# Editing a minibinder against a lamprey galectin

A glutamate on one strand of this lamprey galectin faces both a lysine and an arginine from a 65-residue minibinder. Every structure and outcome here is computed from a modelled complex rather than measured.

Target sequence: MGSLEVPYELPVADGVNFGWCLTVRGAILDNPTGFTLNLRTADGNIALHLNPRFQDGDAGRVVVLNSLLGDSWGSEERPGEFPFAAGEPFEVRLRCCEDVFRVEVNDVIPLCDFRHRAEASSITSVHISGDVSLSAVETS

Starting binder: MEVLEVKWSVRFRKGDRIMWLINARDEDGRVVYILIIYDESTGELTVRVARKPRELREPIERFLQ

Folding the sequences together gives this model.
Amino acid sequence: MGSLEVPYELPVADGVNFGWCLTVRGAILDNPTGFTLNLRTADGNIALHLNPRFQDGDAGRVVVLNSLLGDSWGSEERPGEFPFAAGEPFEVRLRCCEDVFRVEVNDVIPLCDFRHRAEASSITSVHISGDVSLSAVETS
Amino acid sequence: MEVLEVKWSVRFRKGDRIMWLINARDEDGRVVYILIIYDESTGELTVRVARKPRELREPIERFLQ
Repeated sequence: MGSLEVPYELPVADGVNFGWCLTVRGAILDNPTGFTLNLRTADGNIALHLNPRFQDGDAGRVVVLNSLLGDSWGSEERPGEFPFAAGEPFEVRLRCCEDVFRVEVNDVIPLCDFRHRAEASSITSVHISGDVSLSAVETS
Repeated sequence: MEVLEVKWSVRFRKGDRIMWLINARDEDGRVVYILIIYDESTGELTVRVARKPRELREPIERFLQ
């Protein structure tokens, strides 16, 4: 099976509610700078921005999460662990819980919980870009 | 002897217990996952090795619980 085209967009027809789960599978390209997974709203804002960066200045490899609401970026969250490597496969799972999105990597790694900053029901699409190949983007 | 190539690692702490999960390659280039759990209060060290992350799910979930 061929890979999905990147950047990739998946419409979310009925919004995101408690119990919603996104699974993204793919591989990090060989010379990556980073990749981005956004849960976007209709007005072009971002309820949840997930951005693994392979070089963030002196900080090195870091996962950054944020939001873009009211045309302004919010406060960055940096969970500290970086379970990604160049050329390696990955799986990211986002699970919509009552108060947070639970972010899990590679089936077993609880990367972080991201508190809701916008109503999850306002999310209209998933957008993935950057230095990855994608084999699956699935919602349940 | 070839040294294992670490691809990534993560570390979690719960009280006196520390868990490392390491994704690496063995000397033959094959995937290996190494789970290390250390209890600072007892000095106990547990090491599990697997070829797939799901083989380590139960001890990881027990640690995070």

That glutamate is the target's E88. The site also includes acidic E81 and D107 and nonpolar P83, F84, V108, I109 and P110. Each step edits the template, meaning the best binder so far, which carries on unchanged unless a variant replaces it.

## Step 1: K7E

Q: If K7E is adopted, is it worth keeping?

A: No, predicted binding declines sharply. K7, on the binder's first strand, lies against the target's E88 and forms a salt bridge with it. The glutamate variant has no reliable pose, plausibly because repulsion replaces attraction.

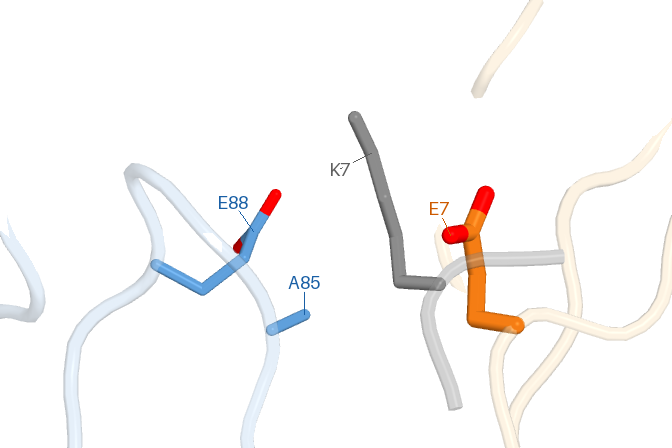
K7E near the target's A85 and E88, with the old side chain gray, the new one orange and target residues blue. The close-ups each come from a single predicted structure, whose polar contacts are dashed; a bond that most other predictions lack is treated as absent in the text.

## Step 2: V3E and R13E

Q: Do V3E and R13E together improve, impair or maintain binding?

A: They likely improve it, and this variant becomes the template. Neither binder position, 3 in a loop or 13 on the first strand, holds a steady target contact before or after. The contacts do not explain the gain, and neither edit can claim it alone.

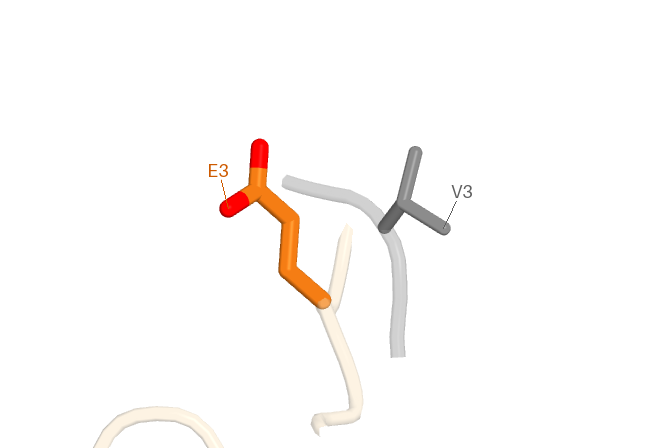
V3E, with no target residue close enough to draw.

## Step 3: R54M

Q: How does R54M affect the bound state?

A: The modelled complex is greatly destabilised. R54, on the binder's helix, only grazes the target's D107, yet methionine leaves the pose uncertain. Positive charge near that aspartate may matter more than the light contact suggests.

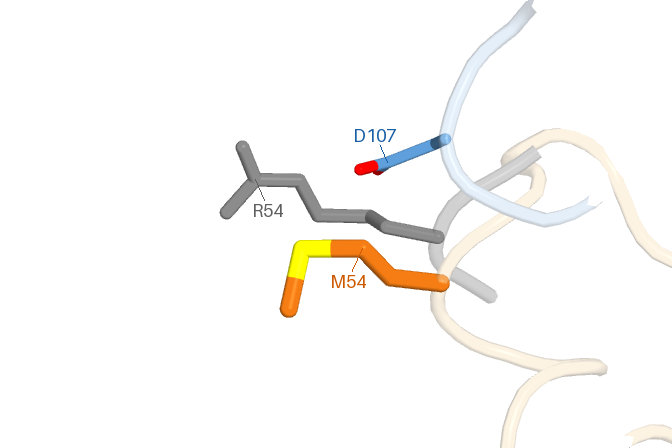
R54M beside the target's D107.

## Step 4: P53I

Q: How does P53I rank against the template?

A: Above it in predicted binding, so the edit is carried forward. Proline and isoleucine at this binder helix position both rest on the target's V108. The larger, branched side chain may fit that nonpolar neighbour better.

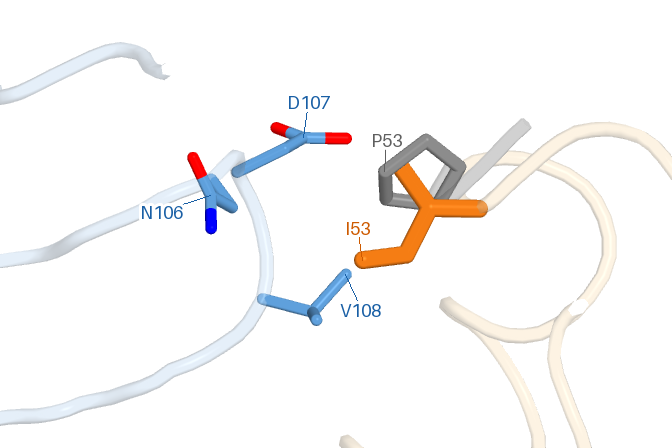
P53I near the target's N106, D107 and V108.

## Step 5: N23D

Q: Is N23D an improvement or a regression?

A: A predicted regression. N23, on the binder's second strand, just brushes the target's E88. Aspartate has nearly the same shape but brings a negative charge close to that glutamate, which probably accounts for the loss.

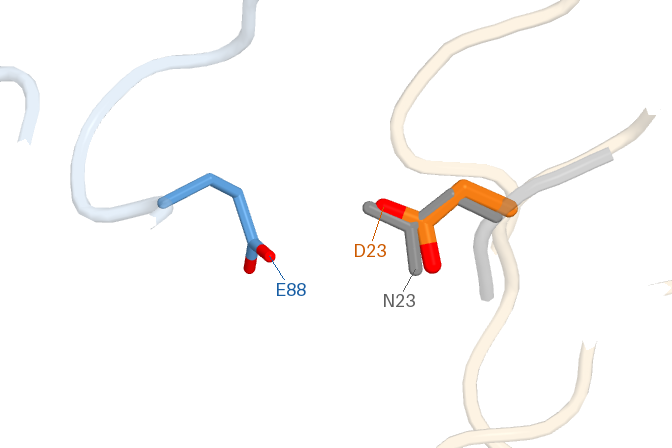
N23D beside the target's E88.

## Step 6: V10H

Q: Before V10H goes on an order sheet, does it hurt binding?

A: Yes, binding is expected to suffer badly. V10, on the binder's first strand, nestles against the target's E81, P83 and I109. With histidine, no dependable pose emerges. A bulkier, polar ring seems ill suited to this largely nonpolar spot.

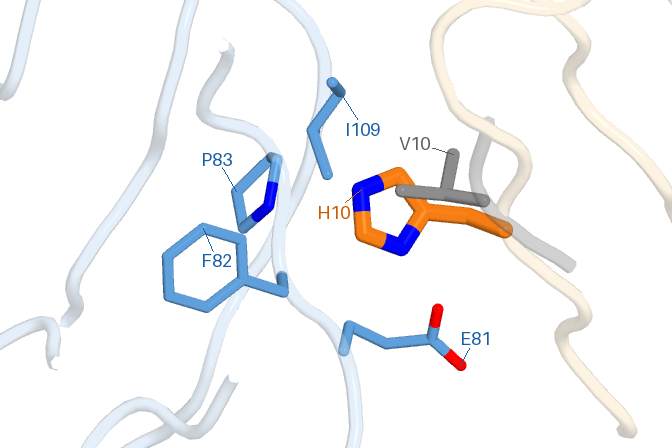
V10H among the target's E81, F82, P83 and I109.

## Step 7: L21M

Q: Would L21M be worth keeping?

A: No, computed binding falls steeply. L21, on the binder's second strand, presses on the target's I109, while methionine reaches both I109 and V108. The contacts do not explain the drop, though leucine's branched shape may fit better than a flexible chain.

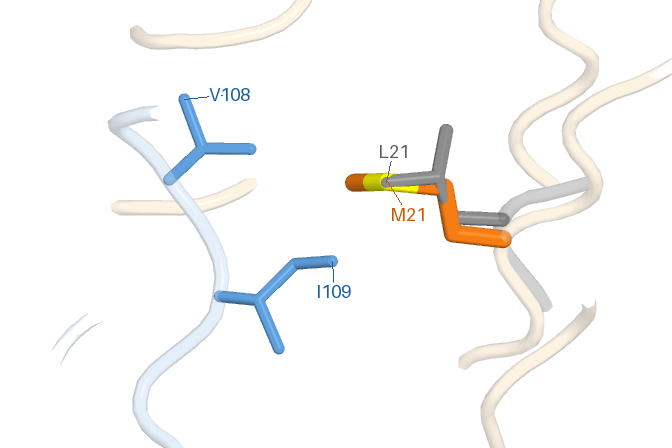
L21M against the target's V108 and I109.

## Step 8: R57D

Q: What is the likely effect of R57D on binding?

A: It likely impairs binding severely. From the binder's helix, R57 forms a salt bridge with the target's D107 and leans on V108. The aspartate variant cannot be placed with confidence. Its short, negative side chain probably does neither job.

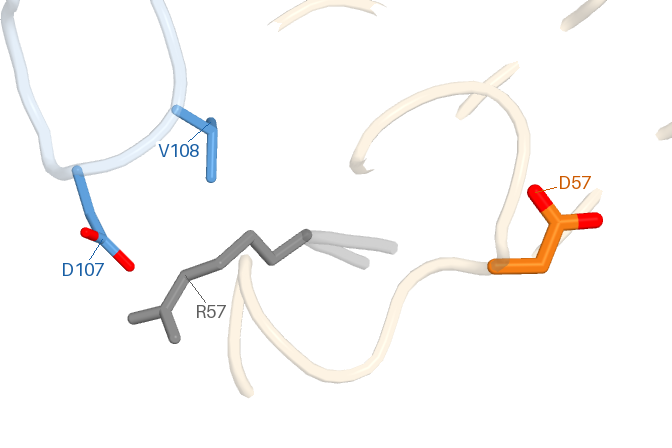
R57D near the target's D107 and V108, with the variant laid onto the earlier design's pose.

## Step 9: R25V

Q: What does R25V do to the bound state?

A: It destabilises the predicted complex. R25, on the binder's second strand, forms a salt bridge with the target's E88, which valine hardly reaches. The binder's K7 also loses its bridge to E88, suggesting that the two basic residues work together.

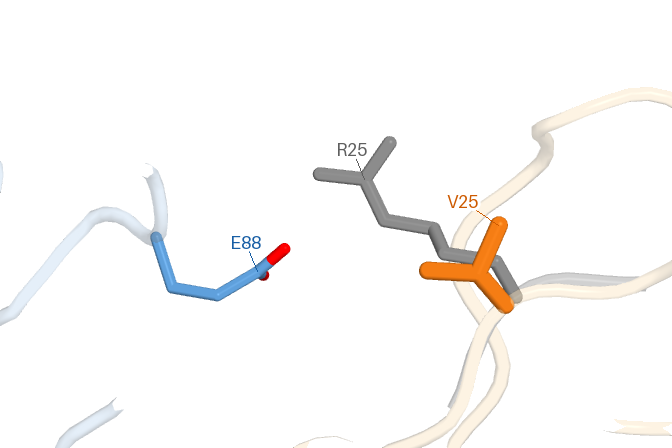
R25V near the target's E88.

## Step 10: F12Y and I60N

Q: Where does a variant with F12Y and I60N rank?

A: Far below the template in predicted binding. F12, on the binder's first strand, covers the target's I109 and P110, while I60 on the helix meets V108. The variant has no trustworthy pose. Both edits add polar groups at nonpolar contacts, so either or both could be responsible.

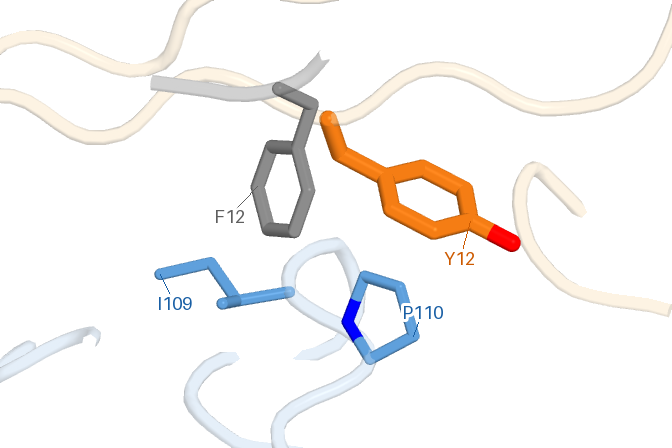
F12Y beside the target's I109 and P110.

## Step 11: N23M

Q: Is N23M an advance on the template or a setback?

A: A predicted advance, and it joins the template. Where the binder's asparagine only skims the target's E88, methionine packs against it, and the binder's R25 now does so too. A long, uncharged side chain can plausibly lie along the glutamate without the repulsion that aspartate brings.

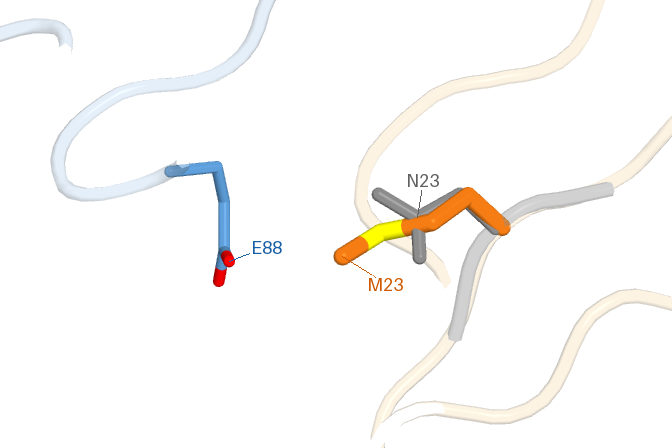
N23M beside the target's E88.

## Step 12: I53P and L64F

Q: Would ordering I53P with L64F cost any binding?

A: No, the pair is predicted to be essentially neutral, and the template stays. On the binder's helix, position 53 still meets the target's V108 and position 64 still meets P110. The binder's F12 trades its contact with P110 for one with E81. Since I53P undoes an earlier gain, L64F may be compensating, but it is not tested alone.

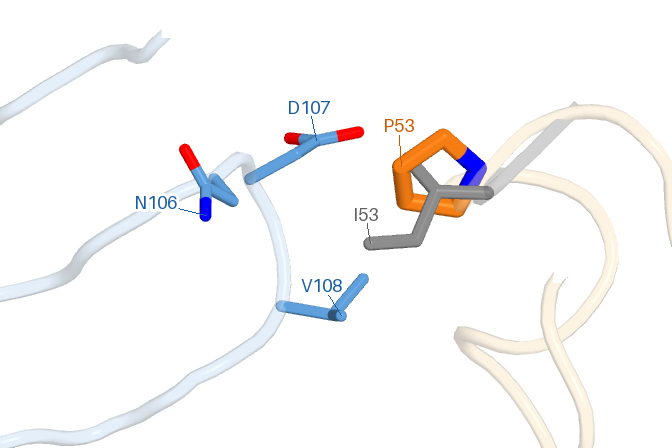
I53P near the target's N106, D107 and V108.

## Step 13: K7I and L64F

Q: Are K7I and L64F worth adopting together?

A: No, modelled binding declines greatly. Isoleucine at binder position 7 still touches the target's E88 but cannot form a salt bridge, and the binder's R25 stops packing there. F64, like leucine, rests on the target's P110. The lost charge is the likelier cause, as L64F also appears in the neutral pair of step 12.

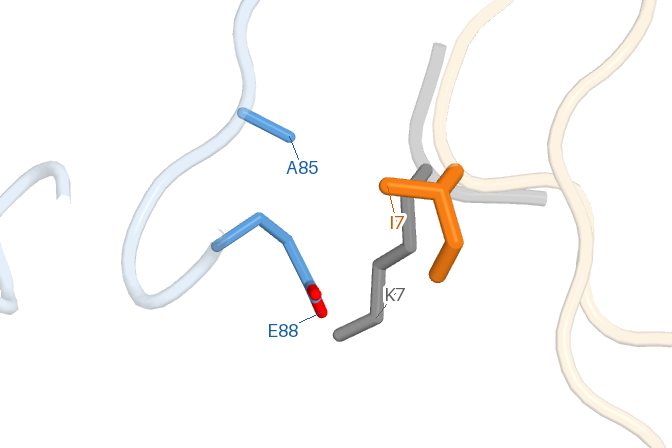
K7I near the target's A85 and E88.

## Step 14: R17K

Q: Does R17K improve, impair or maintain binding?

A: It likely maintains binding, and the template keeps arginine. This swap on the binder's second strand preserves charge, and neither residue has a lasting target contact. Elsewhere, the binder's I53 picks up a contact with the target's N106, without evident benefit.

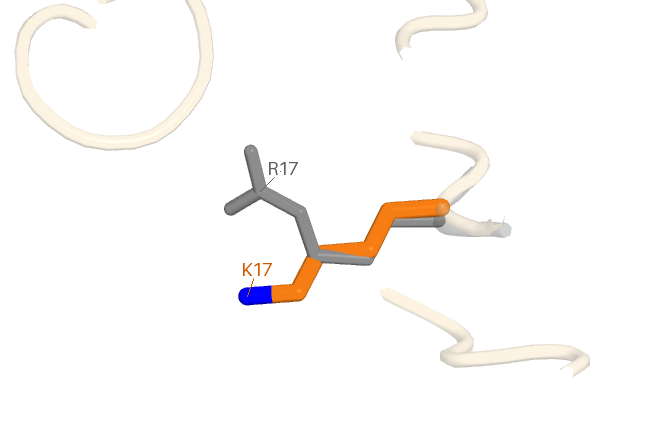
R17K, with no target residue near enough to show.

## Step 15: R11N and L21Y

Q: How does the bound state respond to R11N with L21Y?

A: It is predicted to be much less stable. Binder position 11, on the first strand, keeps its backbone hydrogen bond to the target's E81. Tyrosine at 21 spreads from the target's I109 onto V108, as methionine does. That parallel suggests a poor fit at 21, although losing arginine's charge near E81 could contribute.

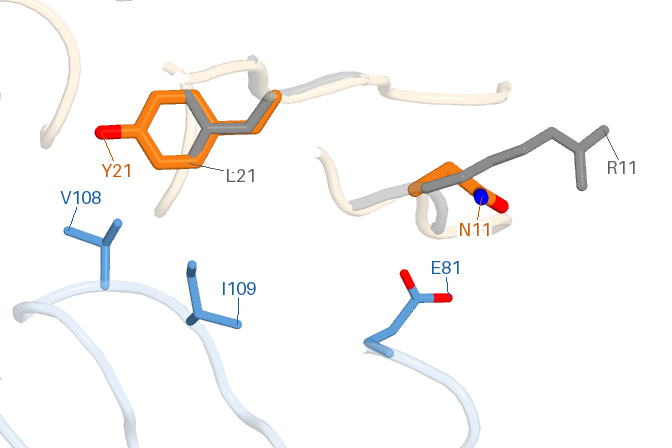
L21Y and R11N with the target's E81, V108 and I109.

## Step 16: R54K and R57E

Q: How does the R54K and R57E variant rank?

A: Below the template in computed binding. On the binder's helix, K54 stays positive but loses arginine's faint contact with the target's D107. E57 still lies on the target's V108, but a like charge near D107 replaces the salt bridge. That repulsion is a plausible cause, though the edits are not separated.

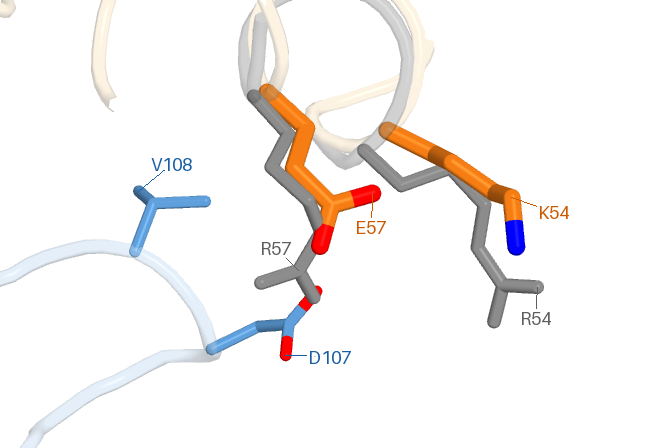
R57E and R54K near the target's D107 and V108.

## Step 17: K7Q and W8T

Q: Are K7Q and W8T together an improvement or a regression?

A: A large predicted regression. In the template, K7 pairs with the target's E88, and its strand neighbour W8 spans the target's P83, F84, N106 and I109. The variant's pose is unreliable. Glutamine lacks the charge and threonine lacks the broad ring, so either loss could matter.

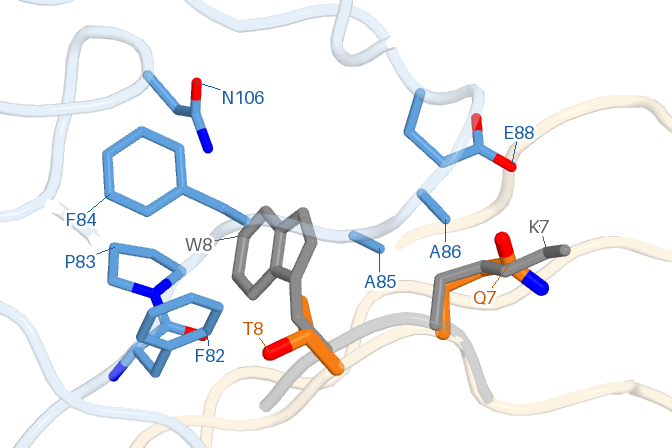
W8T and K7Q, laid onto the earlier design's pose, with the target's F82, P83, F84, A85, A86, E88 and N106.

## Step 18: V10N

Q: Before we order V10N, does it harm binding?

A: Yes, predicted binding suffers heavily. Asparagine keeps valine's contacts with the target's E81 and P83 and adds a hydrogen bond to the backbone of F82, but loses I109. The binder's F12 gains a contact with E81, while R11 loses its backbone hydrogen bond there. Together with V10H, this suggests that position 10 needs a compact, nonpolar residue.

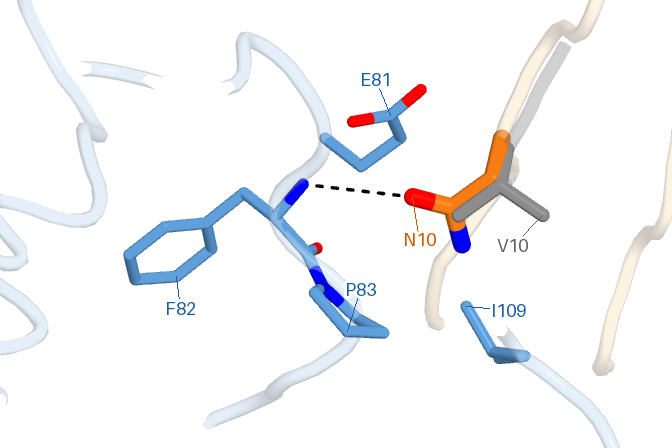
V10N among the target's E81, F82, P83 and I109.

## Step 19: K7D

Q: If K7D is adopted, does it earn its place?

A: No, expected binding drops sharply. Aspartate leaves the target's E88 for its R61, forming a salt bridge and a backbone hydrogen bond. Meanwhile, the binder's V10 loses the target's P83, and R11 loses its hydrogen bond to E81. The new pairing appears to come at the expense of the first strand's fit.

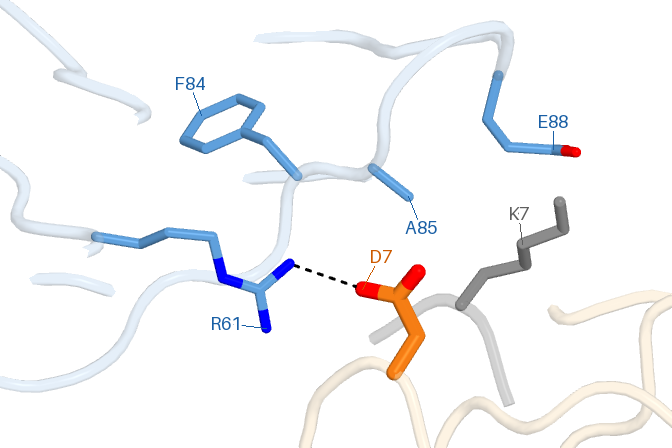
K7D with the target's R61, F84, A85 and E88.

## What the target wants from a binder

The best design is the template from step 11, carrying V3E, R13E, P53I and N23M. Its interface is modelled with confidence, and its predicted binding is far better than that of the start.

Final binder: MEELEVKWSVRFEKGDRIMWLIMARDEDGRVVYILIIYDESTGELTVRVARKIRELREPIERFLQ

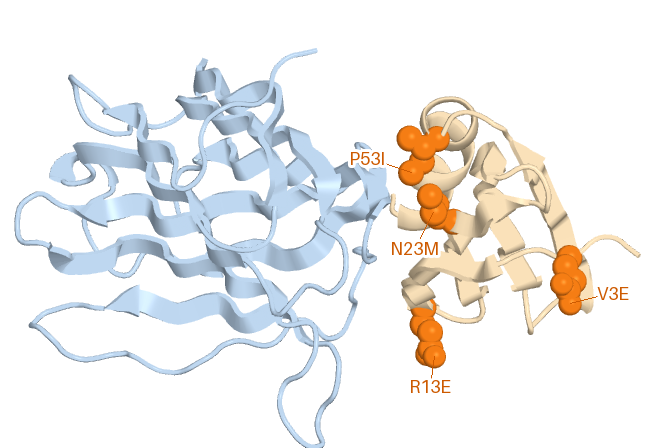
The final complex, with the target pale blue, the binder pale orange and side chains that differ from the start as orange spheres.

The predictions favor long, positive side chains facing the target's acids: binder K7 and R25 at E88, and R57 at D107, with R54 nearby. Beside E88, they prefer uncharged methionine at binder position 23.

They also favor nonpolar cover for the target's P83, F84 and V108 to P110. The binder supplies compact V10, branched L21 and I53, aromatic W8 and F12, and helical I60 and L64, though W8, F12, I60 and L64 are only tested in paired edits. Binder R11 adds a backbone hydrogen bond to the target's E81.

The predictions argue against acids at binder positions 7, 23 and 57, polar residues at 10, and longer or bulkier residues at 21. An extra contact or hydrogen bond is no guarantee of better predicted binding, especially when it displaces existing ones.